The surface that this binder covered on the zinc-ribbon 15 domain-containing protein from Actinomycetes consisted mainly of strands and loops, including the start of the chain, and was rich in aromatic and aliphatic side chains.

Target sequence: MIIIWGFKRYVERLAIVTLVCAGCQNPAAHGLCRLVTKFTLFFVPLFPVRTQHLLECTFCGATSRVPKDQLAGFLAQAQPPAAPQSPPTPPVPGGLPQL

Starting design, a helical minibinder of 91 residues: NNHHLNHSEQEELRMARQFRRAIRLVIRFARRLARIFRLSSRARRALRRFFRRARRFLRIVNRAPGDQDAYYAATERMGQAFQNYMLEIMN

Backbone model:
């Protein structure tokens, strides 16, 4: 018999925060992420049982938990996640700065 | 006095009602299975264990609404007890 209950984790990037990483000591962008854990029964997610927030350093990959009382502060100084960035484009005629 | 609760507290109470409803639905399903199948002694013991875990979860939702660590642990215990009940029905 297969296991008919479990937990499924969902990850959402809320924002990007620039700060000095405690793990690598570099000033780096950190992804502020929300992790929602849902109870599943018969492989159907039924209801959330836990919500957590993490910061992930984009330089070294270190993660740290964000306490609930600090979340609003990080959101206030944060910038929403940008759309995926394309590779740099070649310069245009006329000598404009590179993007 | 629910009328004087802030929005965060109101949301916790709404979620607590949803959790109680979901737990009661699983309990009703477990009882329906007991009426459909002839339960062995092992299956009856597993059903009683599931009821204990489900009732404990209901008490946690009532006493500590919004306690996510307690919800997670209670859900895990109830889920495992339900799995064990299903295994005994199928044997």
């Amino acid at each position: 018999m297969i296991i008919i209950w479990g937990f499924k984790r969902y990850v959402e990037r809320l924002a990007i925060v620039t700060l000095v990483c405690a793990g690598c000591q570099n000033p780096a962008a950190h992804g502020l992420c929300r992790l929602v854990t849902k109870f599943t029964l018969f492989f159907v997610p039924l209801f959330p049982v836990r919500t957590q927030h993490l910061l992930e350093c984009t330089f070294c990959g270190a993660t740290s938990r964000v306490p609930k009382d600090q979340l609003a502060g990080f959101l206030a100084q944060a910038q929403p996640p940008a759309a995926p960035q394309s590779p740099p484009t070649p310069p245009v005629p006329g000598g404009l700065p590179q993007l | 006095n629910n009328h004087h609760l802030n929005h965060s507290e109101q949301e916790e109470l709404r979620m607590a009602r949803q959790f109680r409803r979901a737990i009661r639905l699983v309990i009703r399903f477990a009882r329906r299975l007991a009426r459909i199948f002839r339960l062995s002694s092992r299956a009856r013991r597993a059903l009683r264990r599931f009821f204990r875990r489900a009732r404990r979860f209901l008490r946690i939702v009532n006493r500590a609404p919004g306690d996510q660590d307690a919800y997670y642990a209670a859900t895990e215990r109830m889920g495992q007890a339900f799995q064990n009940y299903m295994l005994e029905i199928m044997n």

Each candidate was made by applying one or two swaps to the baseline, meaning the best design up to that point. All structures and outcomes here were computed, and none was confirmed by experiment.

## Candidate 1: Y72E+F82M

Grafting Y72E+F82M onto the starting design loosened its predicted grip on the target. Both swaps removed an aromatic ring from helix 3, one for a negative charge and the other for a flexible nonpolar chain. Neither design could be placed reliably on the target, so no contact explained the loss. The start remained the baseline.

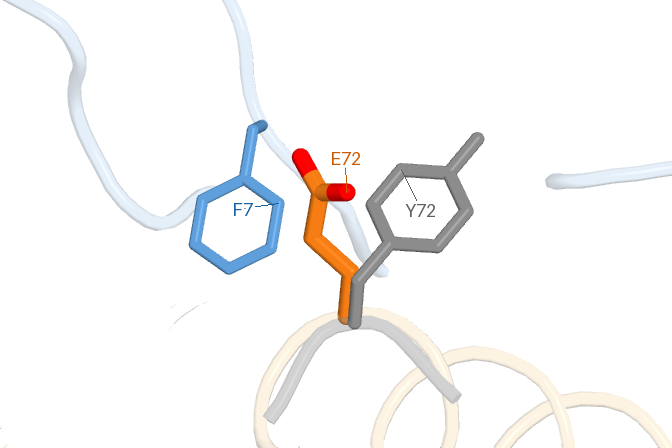
Y72E near target F7, with the old binder laid onto the new pose; in close-ups the old side chain is gray, the new one orange and target residues blue. In every panel, a dashed line is a polar contact in that particular model; the text counts only contacts that most of the models share.

## Candidate 2: Q83S

Taken on its own, Q83S was predicted to disfavor binding. Serine kept this helix 3 position polar but shortened its reach considerably. With the binding mode uncertain before and after, lost reach was only a possible cause, and the swap was dropped.

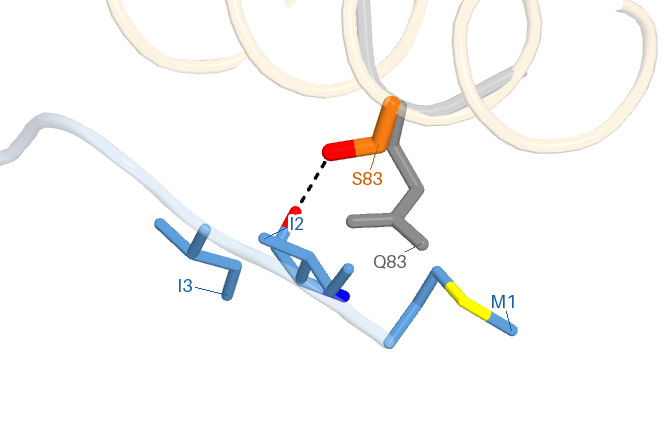
Q83S near target M1, I2 and I3, with the old binder laid onto the new pose.

## Candidate 3: D69L

The binder bearing D69L underperformed the baseline in the prediction and was set aside. A negative charge on helix 3 gave way to a branched hydrocarbon unable to form salt bridges. Neither model was settled enough to show whether that mattered.

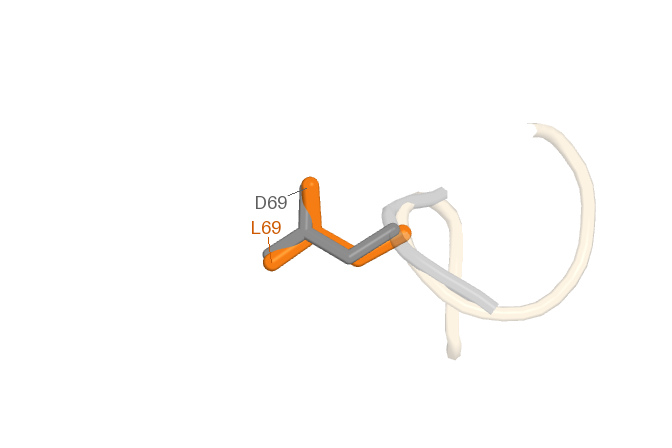
D69L with the old binder laid onto the new pose and no target residue close enough to draw.

## Candidate 4: G79N

Adding G79N to the baseline weakened its modelled hold. Asparagine put a polar side chain on helix 3 where glycine had none, which might have caused crowding, but there was no trustworthy pose in which to check. Glycine stayed.

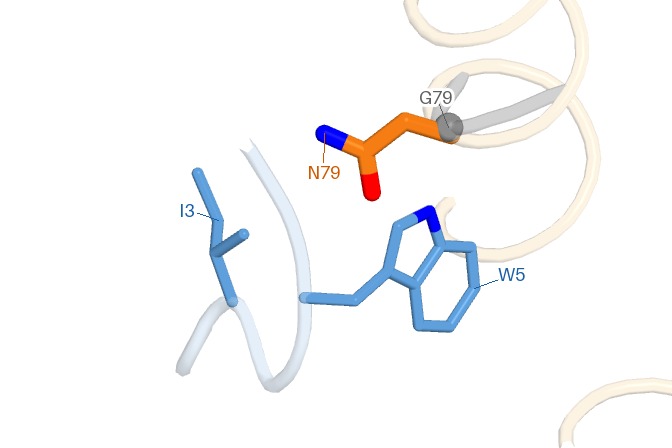
G79N near target I3 and W5, with the old binder laid onto the new pose.

## Candidate 5: V26A+M90W

Taken as a pair, V26A+M90W appeared to disfavor binding in the model and was discarded. One nonpolar side chain shrank on helix 1 while another grew into a bulky ring near the end of helix 3. The placement remained unclear, and neither swap could be singled out.

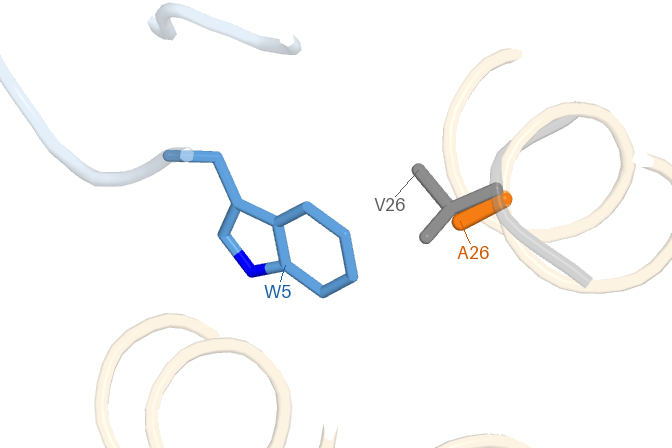
V26A near target W5, with the old binder laid onto the new pose.

## Candidate 6: D69Y

The binder carrying D69Y was predicted to fall short of the baseline, so aspartate was retained. Tyrosine, like leucine earlier, removed the charge at this helix 3 position and added bulk. The shared result suggested a preference for a small acidic residue, although no dependable contacts were available to confirm it.

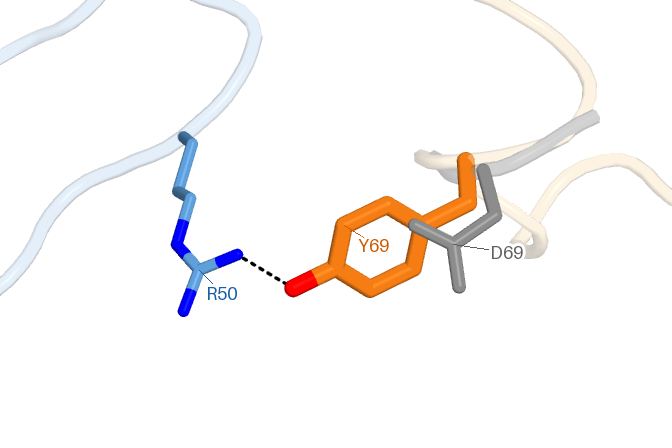
D69Y near target R50, with the old binder laid onto the new pose.

## Candidate 7: T75I+E76D

Grafting T75I+E76D onto the baseline loosened its computed grip, and the pair was dropped. These neighboring swaps on helix 3 were chemically modest: isoleucine kept threonine's branching but was larger and lacked the hydroxyl, while aspartate kept glutamate's charge on a shorter arm. The uncertain poses left the cause open.

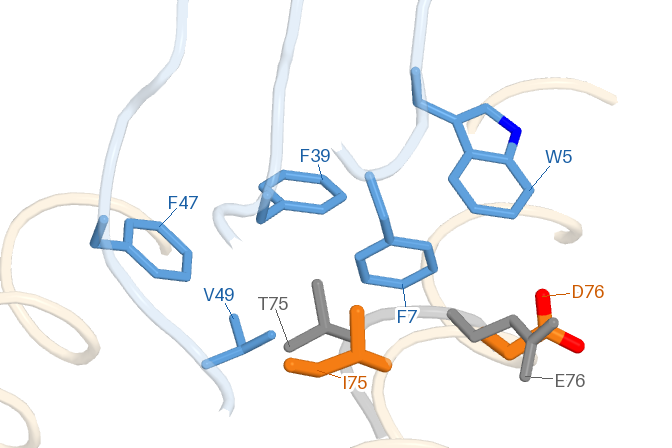
T75I+E76D beside target W5, F7, F39, F47 and V49.

## Candidate 8: Q80H+Q83R

Together, Q80H+Q83R were predicted to disfavor binding and were not kept. Two neutral amides on helix 3 became an imidazole ring and a long, positively charged side chain. Neither binder had a well-defined position on the target, and either swap could have been responsible.

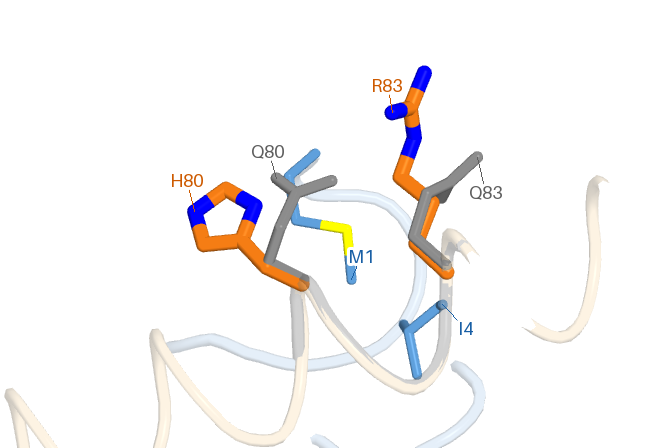
Q80H+Q83R near target M1 and I4, with the old binder laid onto the new pose.

## Candidate 9: Q80V

The binder bearing Q80V performed much like the baseline in the prediction. Unlike the start, it could be placed on the target, with V80 on helix 3 resting against target W5. A nonpolar side chain suited that aromatic ring, yet the contact brought no clear advantage, and the start remained the baseline.

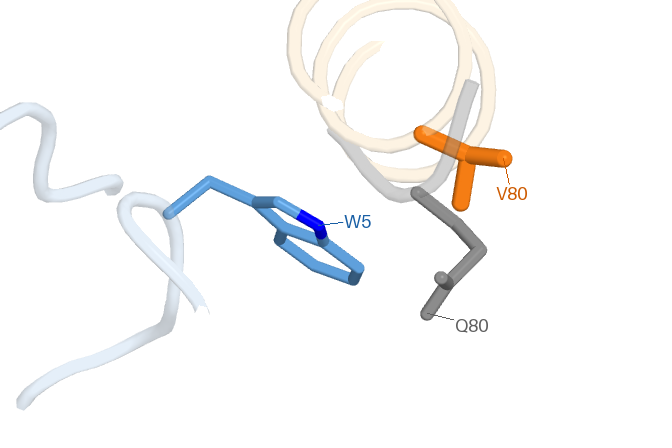
Q80V beside target W5.

## Candidate 10: F29L+L87V

Grafting F29L+L87V onto the baseline improved its predicted grip. Where the start had lacked a reliable pose, L29 on helix 1 now lay against target F42, and V87 on helix 3 against target M1.

Both swaps reduced bulk while staying nonpolar, which may have let the helices settle against these hydrophobic loop residues. Neither was tested alone, so the credit belonged to the pair, which became part of the new baseline.

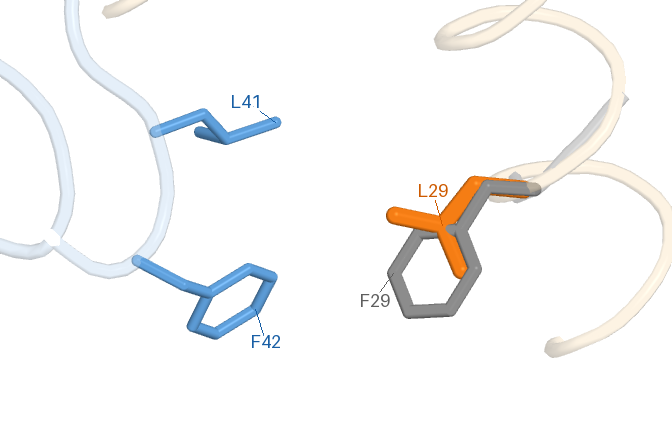
F29L near target L41 and F42, with the old binder laid onto the new pose.

## Candidate 11: Q80M

Taken on its own, Q80M appeared binding-neutral in the model. Glutamine had only grazed target W5, whereas methionine packed against it. As with valine, a nonpolar contact from position 80 made little difference, a reminder that closer packing need not make a better design. The baseline kept Q80.

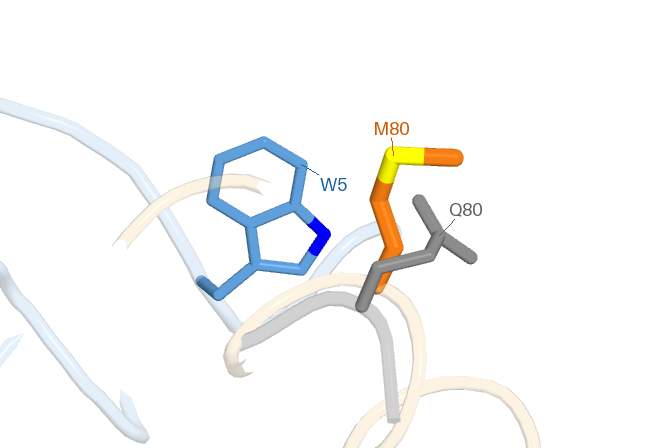
Q80M beside target W5.

## Candidate 12: M86R+V87F

The binder bearing M86R+V87F was predicted to underperform the baseline by a wide margin and was discarded. On helix 3, M86 had nestled among target M1, I4 and F42, and V87 had also met M1. After the swaps, no reliable pose remained.

Burying arginine's charge in that oily patch would be costly, and phenylalanine may have been too large for valine's place. Either or both could have caused the loss.

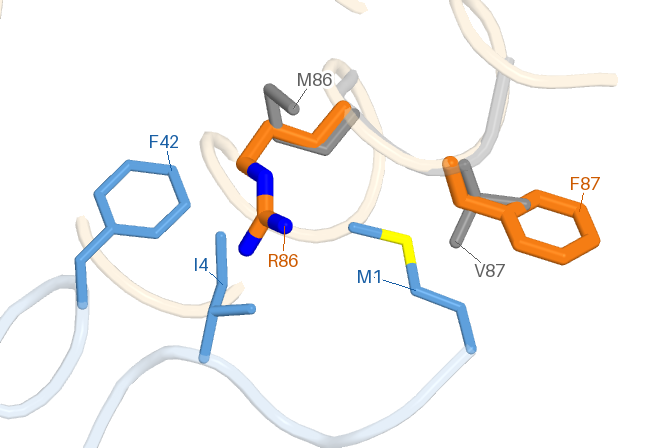
M86R+V87F near target M1, I4 and F42, with the variant laid onto the earlier design's pose.

## Candidate 13: T75I

Adding T75I to the baseline greatly loosened its modelled grip. T75 on helix 3 had fitted against target F7, F39 and V49, but the isoleucine variant could not be placed with confidence.

Although those neighbors were all nonpolar, a more hydrophobic residue did not help. The space may have been too tight for isoleucine, which would also fit the earlier result for T75I+E76D. Threonine stayed.

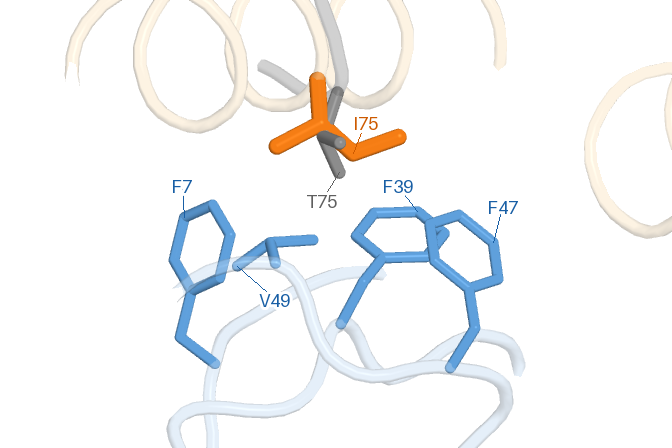
T75I beside target F7, F39, F47 and V49.

## Candidate 14: E76L+F82I

Taken together, E76L+F82I were predicted to disfavor binding and were dropped. On helix 3, E76 had lain against target W5 and F7, while L76 kept only W5. F82 had packed against target I4, L41 and F42, while I82 merely brushed L41.

Both replacements probably lacked the reach to span their patches, though their effects could not be separated. Even glutamate, despite its charged tip, offered a hydrocarbon stem suitable for packing against rings.

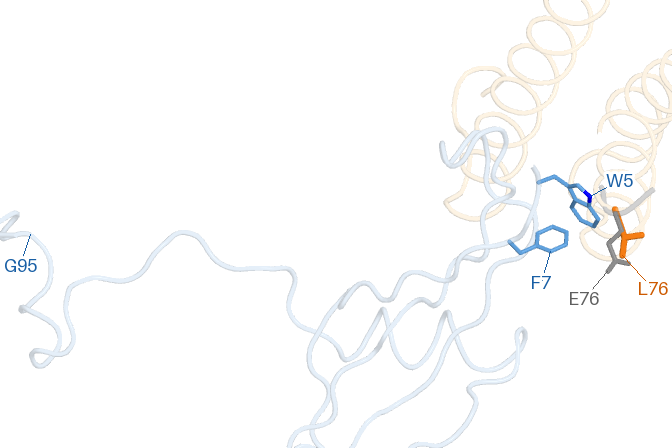
E76L beside target W5, F7 and G95.

## Candidate 15: Q83N

The binder carrying Q83N underperformed the baseline in the prediction. Q83 on helix 3 had hydrogen-bonded to the backbone of target I2 and I4 and leaned on W5. With asparagine, the pose became uncertain.

Asparagine offered the same amide on an arm one carbon shorter, so reach was the likely problem, as it may have been for serine. Glutamine was retained.

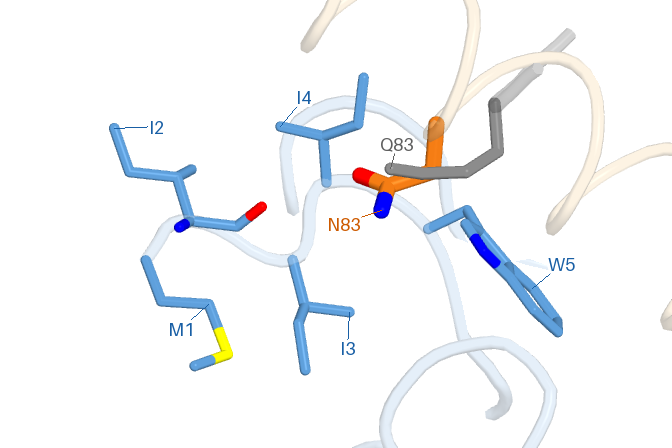
Q83N beside target M1, I2, I3, I4 and W5.

## Candidate 16: G79F

Grafting G79F onto the baseline sharply weakened its predicted hold. G79 had made only glancing contact with target W5 and F39, and the variant had no dependable pose.

Light contact did not necessarily mean spare room. Together with G79N, the result suggested that helix 3 passed too close to the target here to accommodate a sizable side chain. The baseline was unchanged.

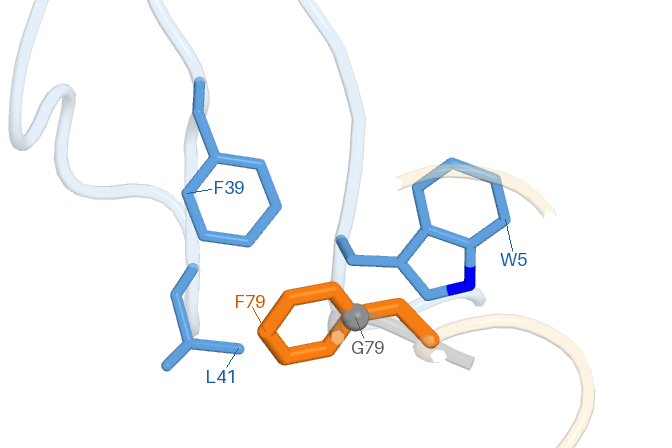
G79F beside target W5, F39 and L41.

## Candidate 17: F19M

Taken on its own, F19M was predicted to favor binding strongly. F19 on helix 1 had rested on target F47, P48 and V49, whereas M19 kept only F47. Elsewhere on that helix, M15 gained packing against target V49, and A22 against target L46.

Replacing a rigid ring with a slimmer, flexible chain plausibly let the helix fit better along this strand, so the position gave up contacts while its neighbors gained them. F19M joined the baseline.

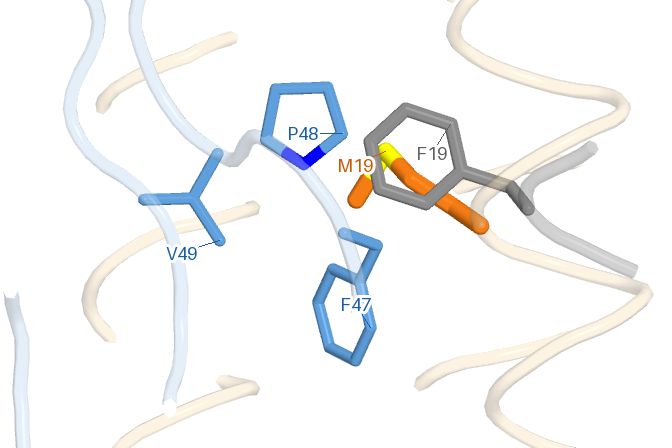
F19M beside target F47, P48 and V49.

## Candidate 18: A22G

The binder bearing A22G outperformed the baseline in the prediction and replaced it. A22 on helix 1 had packed against target L46 and F47, which glycine only skimmed. Meanwhile, binder M15 gained contact with target R50, and binder T75 lost its packing against target F47.

Glycine usually costs a helix some stability, but removing the methyl group may have allowed a better seating. The mixed contact changes did not fully explain the gain.

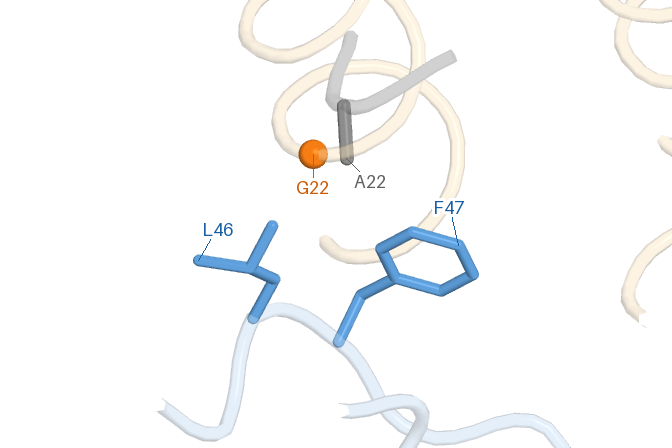
A22G beside target L46 and F47.

## Candidate 19: T75F+G79Y

Grafting T75F+G79Y onto the baseline greatly loosened its computed grip, and the pair was rejected. On helix 3, F75 kept threonine's contacts with target F7 and V49 but exchanged F39 for F47. Y79 packed against target W5, F7 and F39, replacing the backbone hydrogen bond that G79 had made to W5 in this baseline.

The pose shifted. Binder F82 picked up target W5 and F39, and binder Q83 picked up W5. However, binder V26 left target L41, binder F57 left target F47, and the salt bridge from binder D69 to target R50 broke. The added bulk probably levered the binder out of position, trading distant contacts for local ones.

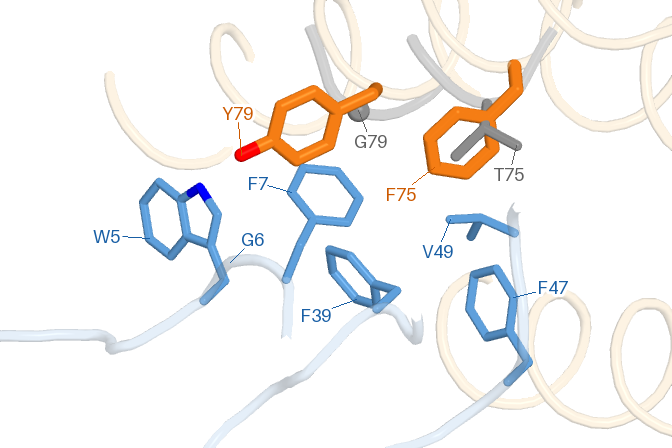
T75F+G79Y near target W5, G6, F7, F39, F47 and V49, with the old binder laid onto the new pose.

## The best design and what the predictions favored

Candidate 18 was the best overall. It carried F19M+A22G+F29L+L87V and was predicted to bind far better than the start.

Final sequence: NNHHLNHSEQEELRMARQMRRGIRLVIRLARRLARIFRLSSRARRALRRFFRRARRFLRIVNRAPGDQDAYYAATERMGQAFQNYMVEIMN

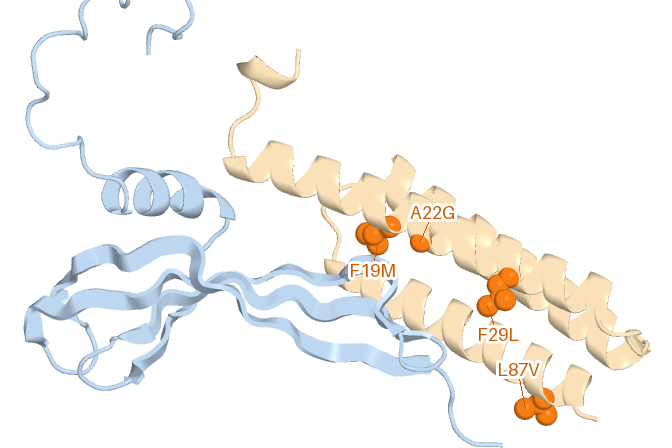
The whole final complex, with the target in pale blue, the binder in pale orange and side chains that differ from the start as orange spheres.

In this confidently modelled interface, helix 3 carried much of the contact. The predictions favored small residues at its center: T75 against target F7, F39 and V49, and G79 with its backbone bond to target W5. Farther along, they favored nonpolar F82, M86 and V87 over the loop patch of target M1, I4 and F42, plus a glutamine at 83 long enough to reach the backbone of target I2 and I4. Binder Y72 and E76 covered target F7. Support for positions 72, 76, 82, 86 and 87 came only from contacts and paired swaps.

On helix 1, the predictions favored flexible M19 against target F47 and minimal bulk at 22. L29 arrived with V87, but its contact with target F42 was not evident in the final model. Acidic binder residues complemented the target's positive charges, with D69 pairing with R50 and the untested E12 with K68. Position 80 tolerated valine or methionine without clear benefit.

The predictions argued against enlarging 75 or 79, shortening 83, removing the charge at 69, or combining charge at 86 with bulk at 87. Overall, they favored a binder that lay close against this hydrophobic surface, with side chains sized to fit and its polar contacts preserved.